Q: What surface does the binder cover on this target, a leucine-rich repeat protein from Perkinsela sp. CCAP 1560/4?

Target: MVHDNEDFKWSCKTENGTGTLGFEFLPCSMKTLRMFINALSGTIQLADLPGKIEVVYLYDNQMTGSLNFDRLPATVRTLNLSENKYTGEVSLENFPKCLEYLSLANNQLSDTICLTALSPAFESMYLEKNNFEGSVDFTRLPKSVRSIQLSENRFYLII

Starting binder: MKMTKEERKELEKLVKALKKSGFNIEKFQENVESTSFKTPKELIKFLKSLAMAFKGIKNIEGTLRKNPDGSLDLDVKKIK

Predicted complex (target, then binder):
Amino acid sequence: MVHDNEDFKWSCKTENGTGTLGFEFLPCSMKTLRMFINALSGTIQLADLPGKIEVVYLYDNQMTGSLNFDRLPATVRTLNLSENKYTGEVSLENFPKCLEYLSLANNQLSDTICLTALSPAFESMYLEKNNFEGSVDFTRLPKSVRSIQLSENRFYLII
Amino acid sequence: MKMTKEERKELEKLVKALKKSGFNIEKFQENVESTSFKTPKELIKFLKSLAMAFKGIKNIEGTLRKNPDGSLDLDVKKIK
């Protein structure tokens, strides 16, 4: 009997370390990627994610650099990059049409954000604990939105 | 499953090398008709890339699963 519920499994049982992640090794049919191991470092290129990816959880690591959402695969529904060391500004204006969930909470992101171009599928956004600034316009949120968290930033006007 | 004798030797060497580096592979499926990989070359390439990505990272467990629609999920977490 060779079956079980998992195609491939492994483990490491020694002390913690750090490493970098390149997306080029992921199979093209990858749908879900979850790595929250407090060990990944370096930068990521979101454009290199597999073209059928839907769910990406890379939170609770030590990754750095800036984020570019303009080249996310069109299939992404869930993206959680919270609890890293990302910096710089982000643009939320060119999200995939099916994006439902975004967390960037607890990074070092900065500058202004615009919430007026969210897709009709969008449900939840977590941006708290960053260095975002400026004003935010809530008057054009899609009806699908359930939660938006902006606390612990430097916003000065929320409409 | 269609893995040549040479491919099987390469896979076994890779698994042994990963274990020596502290990267313990406890189970995987070698069948080409397996839903995760279409060829042994793809499996071997994936394992080499995985070993490189987690070089020096310890106390982790990874799972690769096939969904009913043929897509793949990868879950990597710490073992505490």
């Amino acid at each position: 009997m060779v079956h079980d519920n998992e195609d491939f499994k492994w483990s490491c049982k020694t002390e913690n370390g750090t490493g970098t992640l390149g997306f080029e090794f992921l199979p093209c049919s990858m749908k879900t990627l979850r790595m929250f191991i407090n060990a990944l470092s370096g930068t990521i290129q979101l454009a290199d994610l597999p073209g059928k990816i839907e769910v990406v959880y890379l939170y609770d690591n030590q990754m750095t650099g800036s984020l570019n959402f303009d080249r996310l695969p069109a299939t992404v529904r869930t993206l959680n990059l919270s609890e890293n060391k990302y910096t710089g500004e982000v643009s939320l204006e060119n999200f995939p049409k099916c994006l439902e969930y975004l967390s960037l909470a607890n990074n070092q992101l900065s500058d202004t954000i615009c919430l007026t171009a969210l897709s009709p599928a969008f449900e939840s956004m977590y941006l708290e604990k960053n260095n975002f600034e400026g004003s935010v316009d809530f008057t054009r949120l899609p009806k699908s939105v359930r939660s938006i968290q902006l606390s612990e930033n430097r916003f000065y006007l929320i409409i | 499953m269609k893995m040549t004798k040479e491919e099987r030797k390469e896979l076994e060497k890779l698994v042994k090398a990963l274990k020596k580096s502290g990267f313990n592979i406890e189970k995987f499926q070698e069948n080409v008709e397996s839903t995760s990989f279409k060829t042994p070359k793809e499996l071997i390439k994936f394992l080499k890339s995985l070993a490189m990505a987690f070089k020096g990272i310890k106390n982790i467990e990874g799972t690769l699963r096939k969904n009913p629609d043929g897509s793949l999920d990868l879950d990597v977490k710490k073992i505490k």

A: The 80-residue minibinder pairs its second strand with the target's backbone around Thr32 and Arg34, while its third helix covers hydrophobic residues including Trp10, Phe25 and Met35. All structures here are models, so every binding effect is a prediction, not a measurement.

Q: Does the binder's Glu61 to Asp mutation tighten or loosen binding?

A: Neither; predicted binding is about the same. Glu61, in the first strand, forms a salt bridge with target Lys9. The shorter Asp has no steady contact and the binder shifts, so that bridge seems dispensable. The starting design remains the current lead.

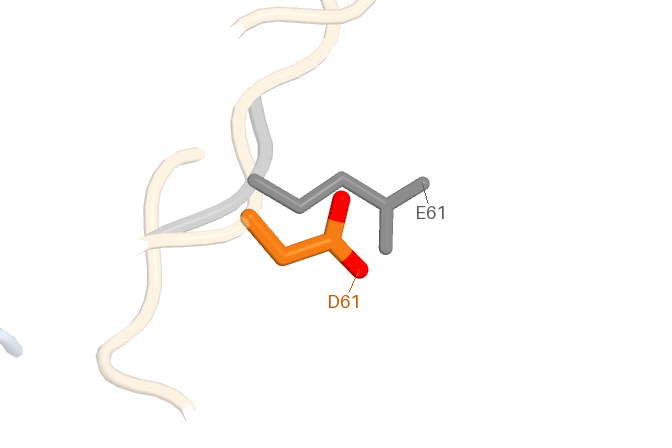
Glu61 to Asp, with the old side chain gray and the new orange; target residues, blue in these close-ups, are too distant to appear. These views use one predicted model apiece and draw its polar contacts as dashes; the discussion ignores those that don't recur across predictions.

Q: Evaluate the effect of Leu47 to Tyr on affinity.

A: Predicted affinity increases, making this the current lead. Leu47, in the third helix, packs against target Phe8, whereas Tyr has no steady target contact. The binder repositions and its Lys45 reaches target Phe25, so the benefit may be indirect.

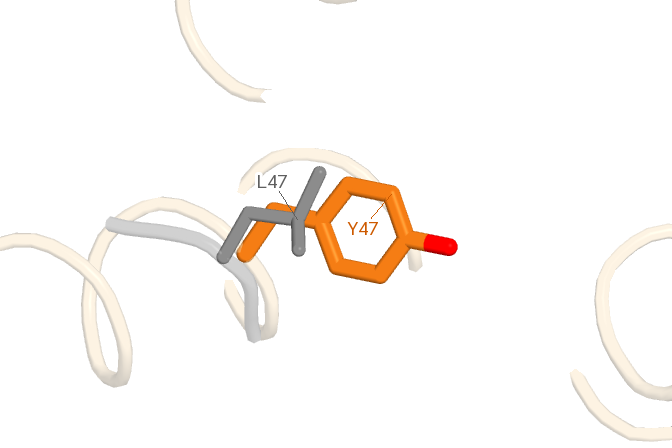
Leu47 to Tyr, with no target residue close enough to draw.

Q: True or false: the Met52 to Ser variant binds less tightly than the current lead.

A: True, in the model. Met52, in the same helix, rests against target Trp10; Ser only grazes Thr20, and the pose changes. A small polar group probably cannot replace methionine's long, nonpolar reach.

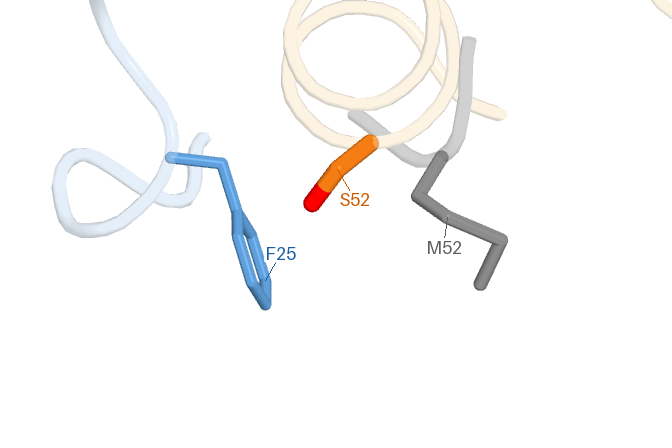
Met52 to Ser, with target Phe25.

Q: Do Ala53 to Ser and Val76 to Ile together bind more tightly or more loosely?

A: More loosely, by prediction. Helix position 53 trades packing on target Leu21 for glancing contacts. Strand position 76 keeps its backbone hydrogen bonds to target Arg34 and Phe36 and adds packing on Ile37. The binder shifts, and this variant alone cannot separate the two mutations.

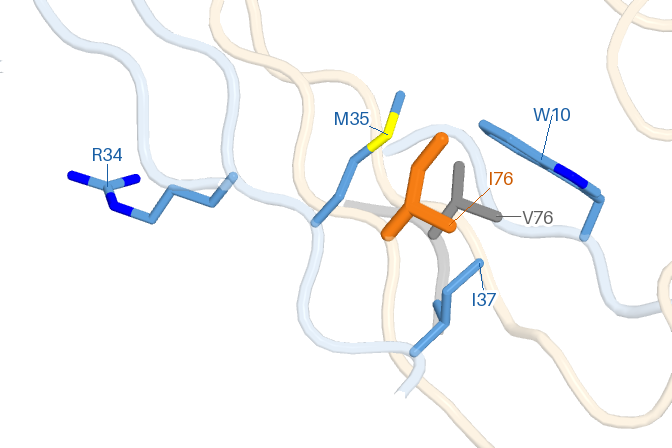
Val76 to Ile, with target Trp10, Arg34, Met35 and Ile37.

Q: Evaluate Val76 to Ile alone.

A: Computed affinity decreases. Ile keeps the same backbone bonds and packing on target Met35, so the contacts offer no explanation. Its extra carbon may fit poorly between the paired strands.

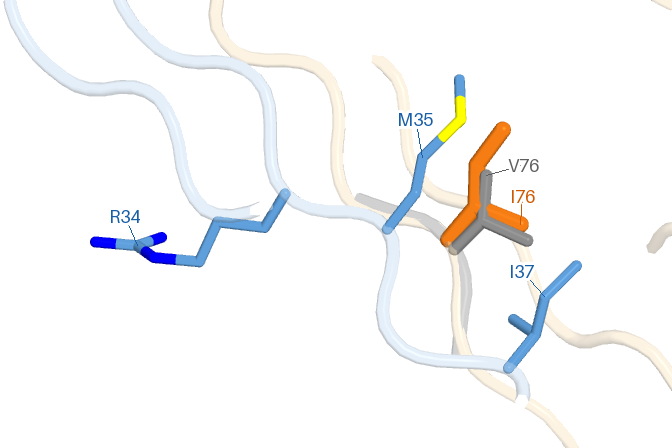
Val76 to Ile, with target Arg34, Met35 and Ile37.

Q: True or false: Asp75 to Arg weakens binding.

A: True, as modelled. Asp75, in the second strand, forms a salt bridge with target Arg34. Arg still packs there, but the bridge disappears and the binder moves. A negative charge likely suits this positive neighbor better.

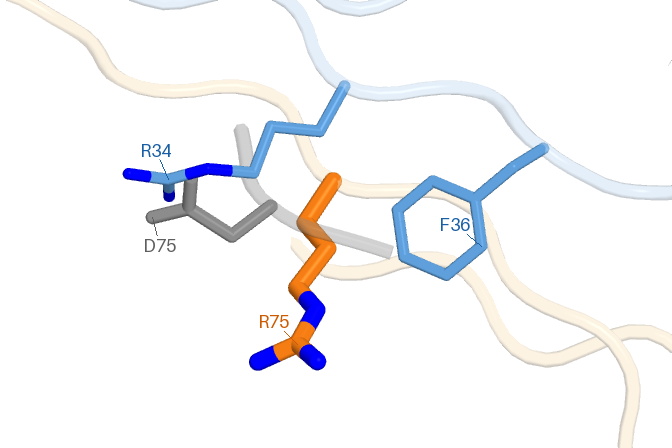
Asp75 to Arg, with target Arg34 and Phe36.

Q: Is binding tighter or looser with Leu74 to Ser?

A: Far looser, the prediction says. Leu74 sits against target Met30, Leu33 and Met35, with backbone bonds to Thr32 and Arg34. With Ser, no reliable binding arrangement emerges, suggesting that the strand needs this hydrophobic anchor.

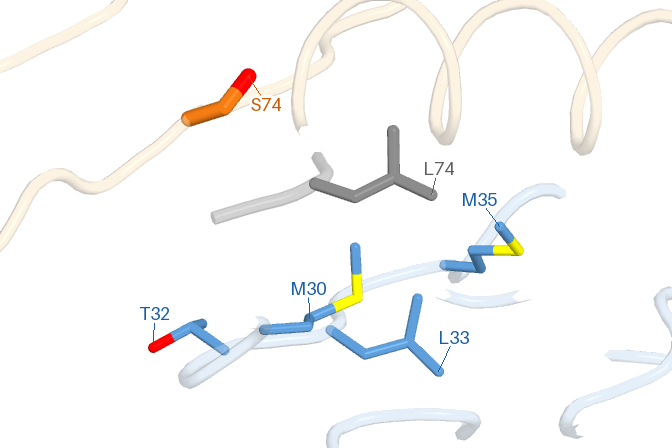
Leu74 to Ser, laid onto the earlier pose, with target Met30, Thr32, Leu33 and Met35.

Q: Evaluate Leu64 to Arg.

A: Predicted affinity falls sharply. Leu64, in the first strand, only brushes target Met30, yet the Arg variant cannot be placed with confidence. A long, charged side chain may disrupt nonpolar packing, possibly within the binder itself.

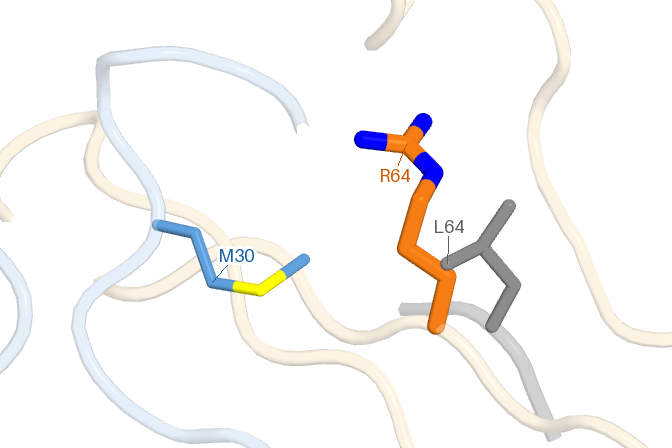
Leu64 to Arg, with target Met30.

Q: True or false: Glu6 to Asp with Leu50 to Glu binds less tightly.

A: True; expected binding is much weaker, and the pose is uncertain. Binder Glu6, in the first helix, has no steady target contact, while Leu50 packs against target Leu21. Burying a charge at 50 is the likelier cause, though neither mutation is isolated.

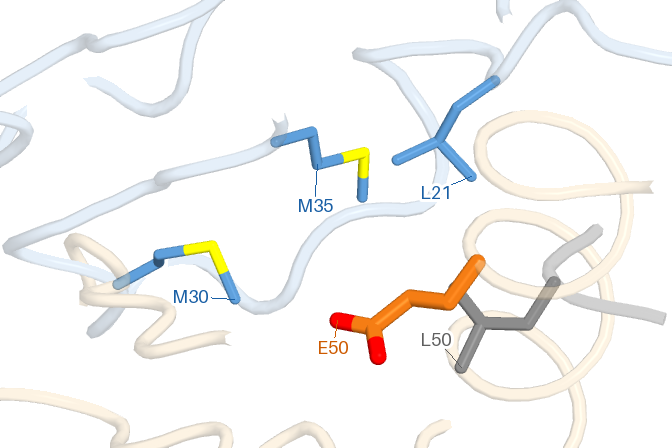
Leu50 to Glu, laid onto the earlier pose, with target Leu21, Met30 and Met35.

Q: Does Ser71 to Arg tighten or loosen binding?

A: Neither in the model, so the current lead stays. Ser71, in the second strand, lies against target Lys31. Arg adds a salt bridge to target Glu54 and a hydrogen bond to the backbone of Lys52, but brings its positive charge near Lys31. These effects may cancel.

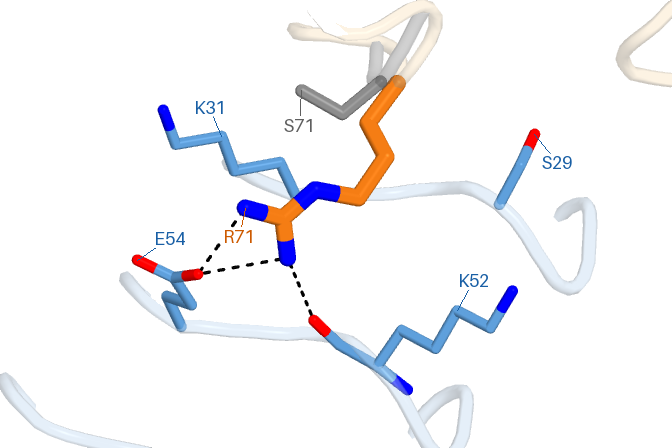
Ser71 to Arg, with target Ser29, Lys31, Lys52 and Glu54.

Q: Evaluate Phe54 to Val.

A: Computed affinity increases, and this becomes the current lead. Binder Phe54, in the third helix, packs against target Met35, Ile37 and Leu40; Val only skims the first two. Contacts alone do not explain the gain, though the ring may crowd this spot.

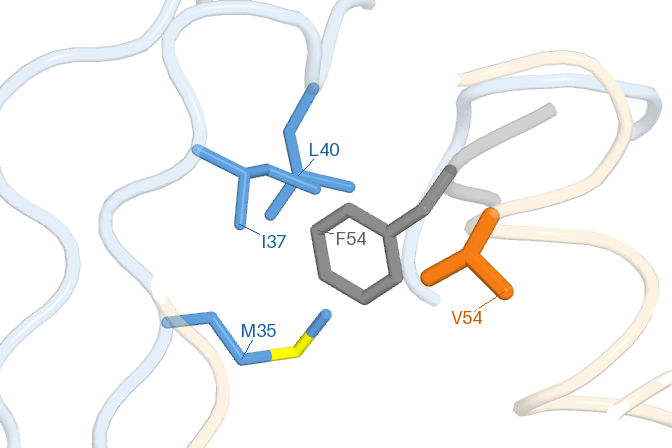
Phe54 to Val, with target Met35, Ile37 and Leu40.

Q: True or false: Ala53 to Ser with Ile57 to Ser binds less tightly.

A: False; it is predicted to bind more tightly and becomes the current lead. Ala53 gives up packing on target Leu21, and loop residue Ile57 on Ile37 and Ala39; both serines touch only lightly. Binder Ser49 gains hydrogen bonds to target Asn16, Lys55 reaches Thr18, and Met52 leaves Trp10. The pair may let the helix settle against this target loop, but neither mutation can be credited alone.

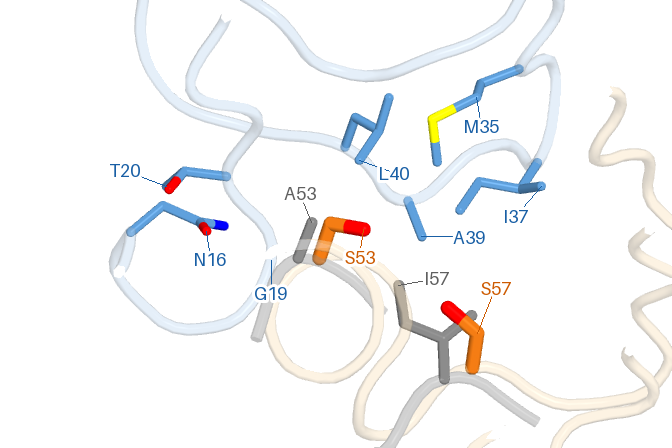
Ala53 to Ser and Ile57 to Ser, with target residues including Asn16, Gly19, Ile37 and Ala39.

Q: Do Lys45 to Leu and Met52 to His bind more tightly or more loosely?

A: Far more loosely, by prediction. Position 45 keeps target Phe25 but swaps Thr14 for Phe8. Met52 now packs on target Gly17 and Thr18, with a backbone bond to Gly19; His hardly touches the target. Ser49's bonds to Asn16 also vanish. Losing hold of this loop plausibly matters, though either mutation could be responsible.

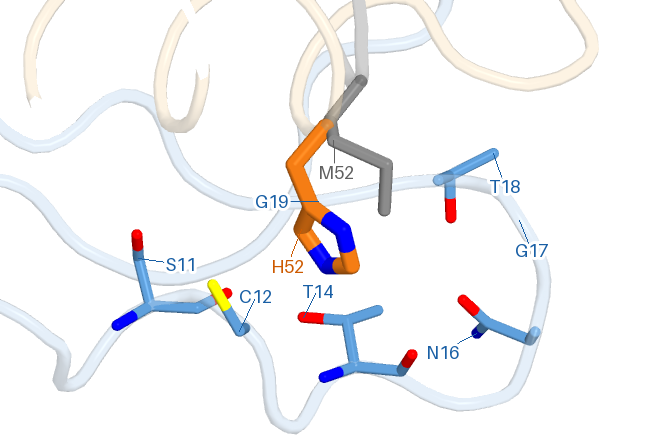
Met52 to His, with target residues including Gly17, Thr18 and Gly19.

Q: Evaluate Lys55 to Glu with Leu74 to Ile.

A: Modelled affinity drops steeply. Loop residue Lys55 packs on target Thr18, which Glu only grazes. Ile74 retains leucine's contacts, but the binder shifts and loses its bonds to Asn16. Either the reversed charge or isoleucine's different branching could be the cause.

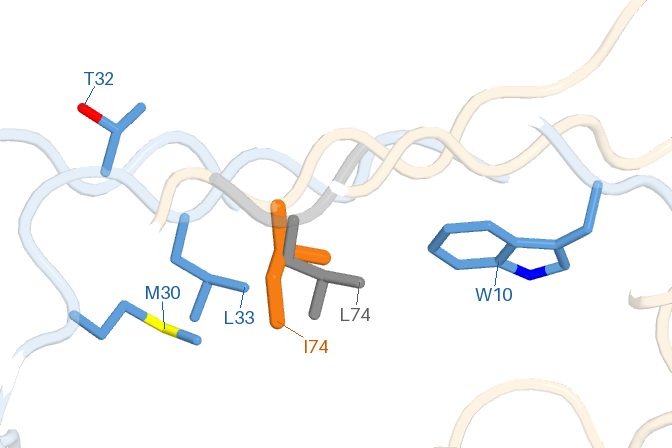
Leu74 to Ile, with target Trp10, Met30, Thr32 and Leu33.

Q: True or false: Asp73 to His weakens binding.

A: True, and greatly so in the prediction. Like Asp, His packs on and hydrogen-bonds to target Thr32, so local contacts do not explain it. Elsewhere, the binder loses its bonds to Asn16 and Val76's packing on Ile37.

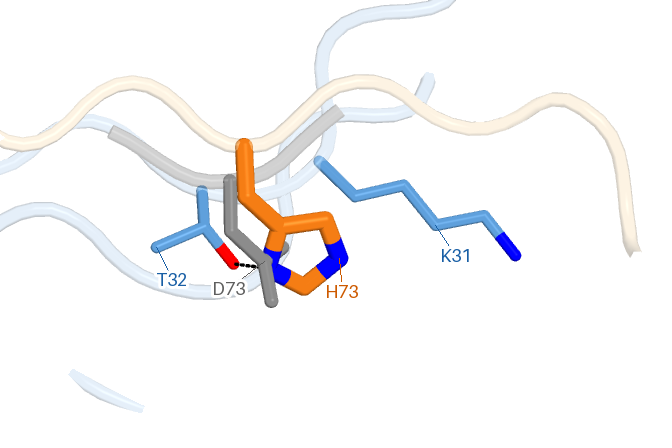
Asp73 to His, with target Lys31 and Thr32.

Q: Is Asp73 to Thr tighter or looser?

A: Looser, as computed. Thr packs on target Thr32 without the hydrogen bond, the Asn16 bonds disappear, and binder Arg65 approaches the like-charged target Arg34. Both replacements at 73 remove a negative charge, which may be useful near target Lys31 and Arg34.

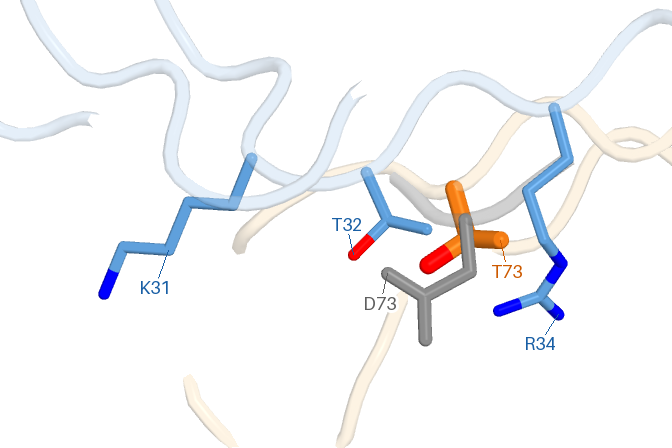
Asp73 to Thr, with target Lys31, Thr32 and Arg34.

Q: Evaluate Met52 to Val with Asp75 to Tyr.

A: Predicted affinity decreases greatly. Val loses methionine's packing and backbone bond at the target loop, while Tyr touches target Arg34 without a salt bridge. The binder shifts and releases Asn16. Both losses could contribute.

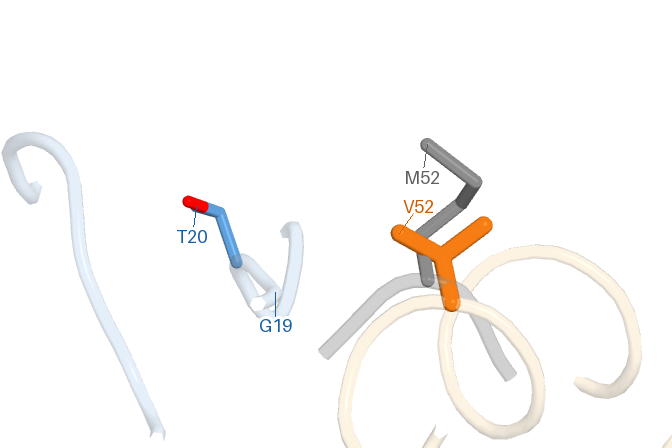
Met52 to Val, with target Gly19 and Thr20.

Q: Which design comes out best overall?

A: The one carrying Leu47 to Tyr, Phe54 to Val, Ala53 to Ser and Ile57 to Ser. It is predicted to bind far better than the start, with a confidently modelled interface.

Final binder: MKMTKEERKELEKLVKALKKSGFNIEKFQENVESTSFKTPKELIKFYKSLAMSVKGSKNIEGTLRKNPDGSLDLDVKKIK

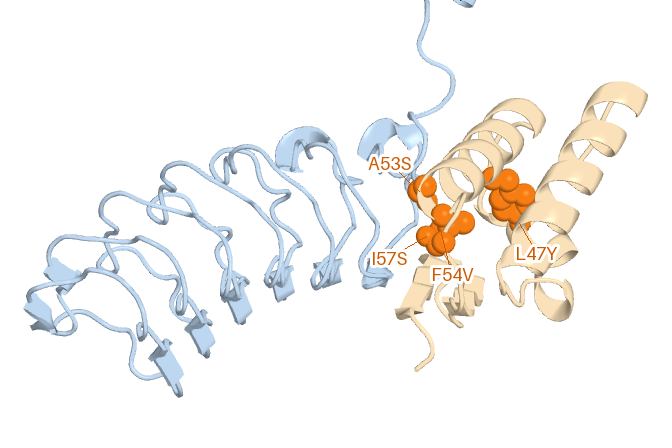
The final complex, with the target pale blue, the binder pale orange and the mutated side chains as orange spheres.

Q: What does this target want from a binder?

A: The predictions favor a strand, binder residues 72 to 78, whose backbone pairs with the target from Ser29 to Phe36. It works best with Leu74 against target Met30 and Leu33, Val76 against Met35 and Ile37, and acidic Asp73 and Asp75 beside Thr32 and Arg34.

In the third helix, they favor flexible Met52 and hydrogen-bonding Ser49 along the target loop from Asn16 to Gly19, with Phe46 covering Leu26, Pro27 and Met30. Smaller side chains suit position 54 and, changed together with Ser53, position 57, while Tyr47 seems to help indirectly.

They disfavor a small polar residue at 74, extra bulk at 76, losing the acids at 73 and 75, and charge at 64 or probably 50. Added contacts, as with Arg71, need not improve predicted binding.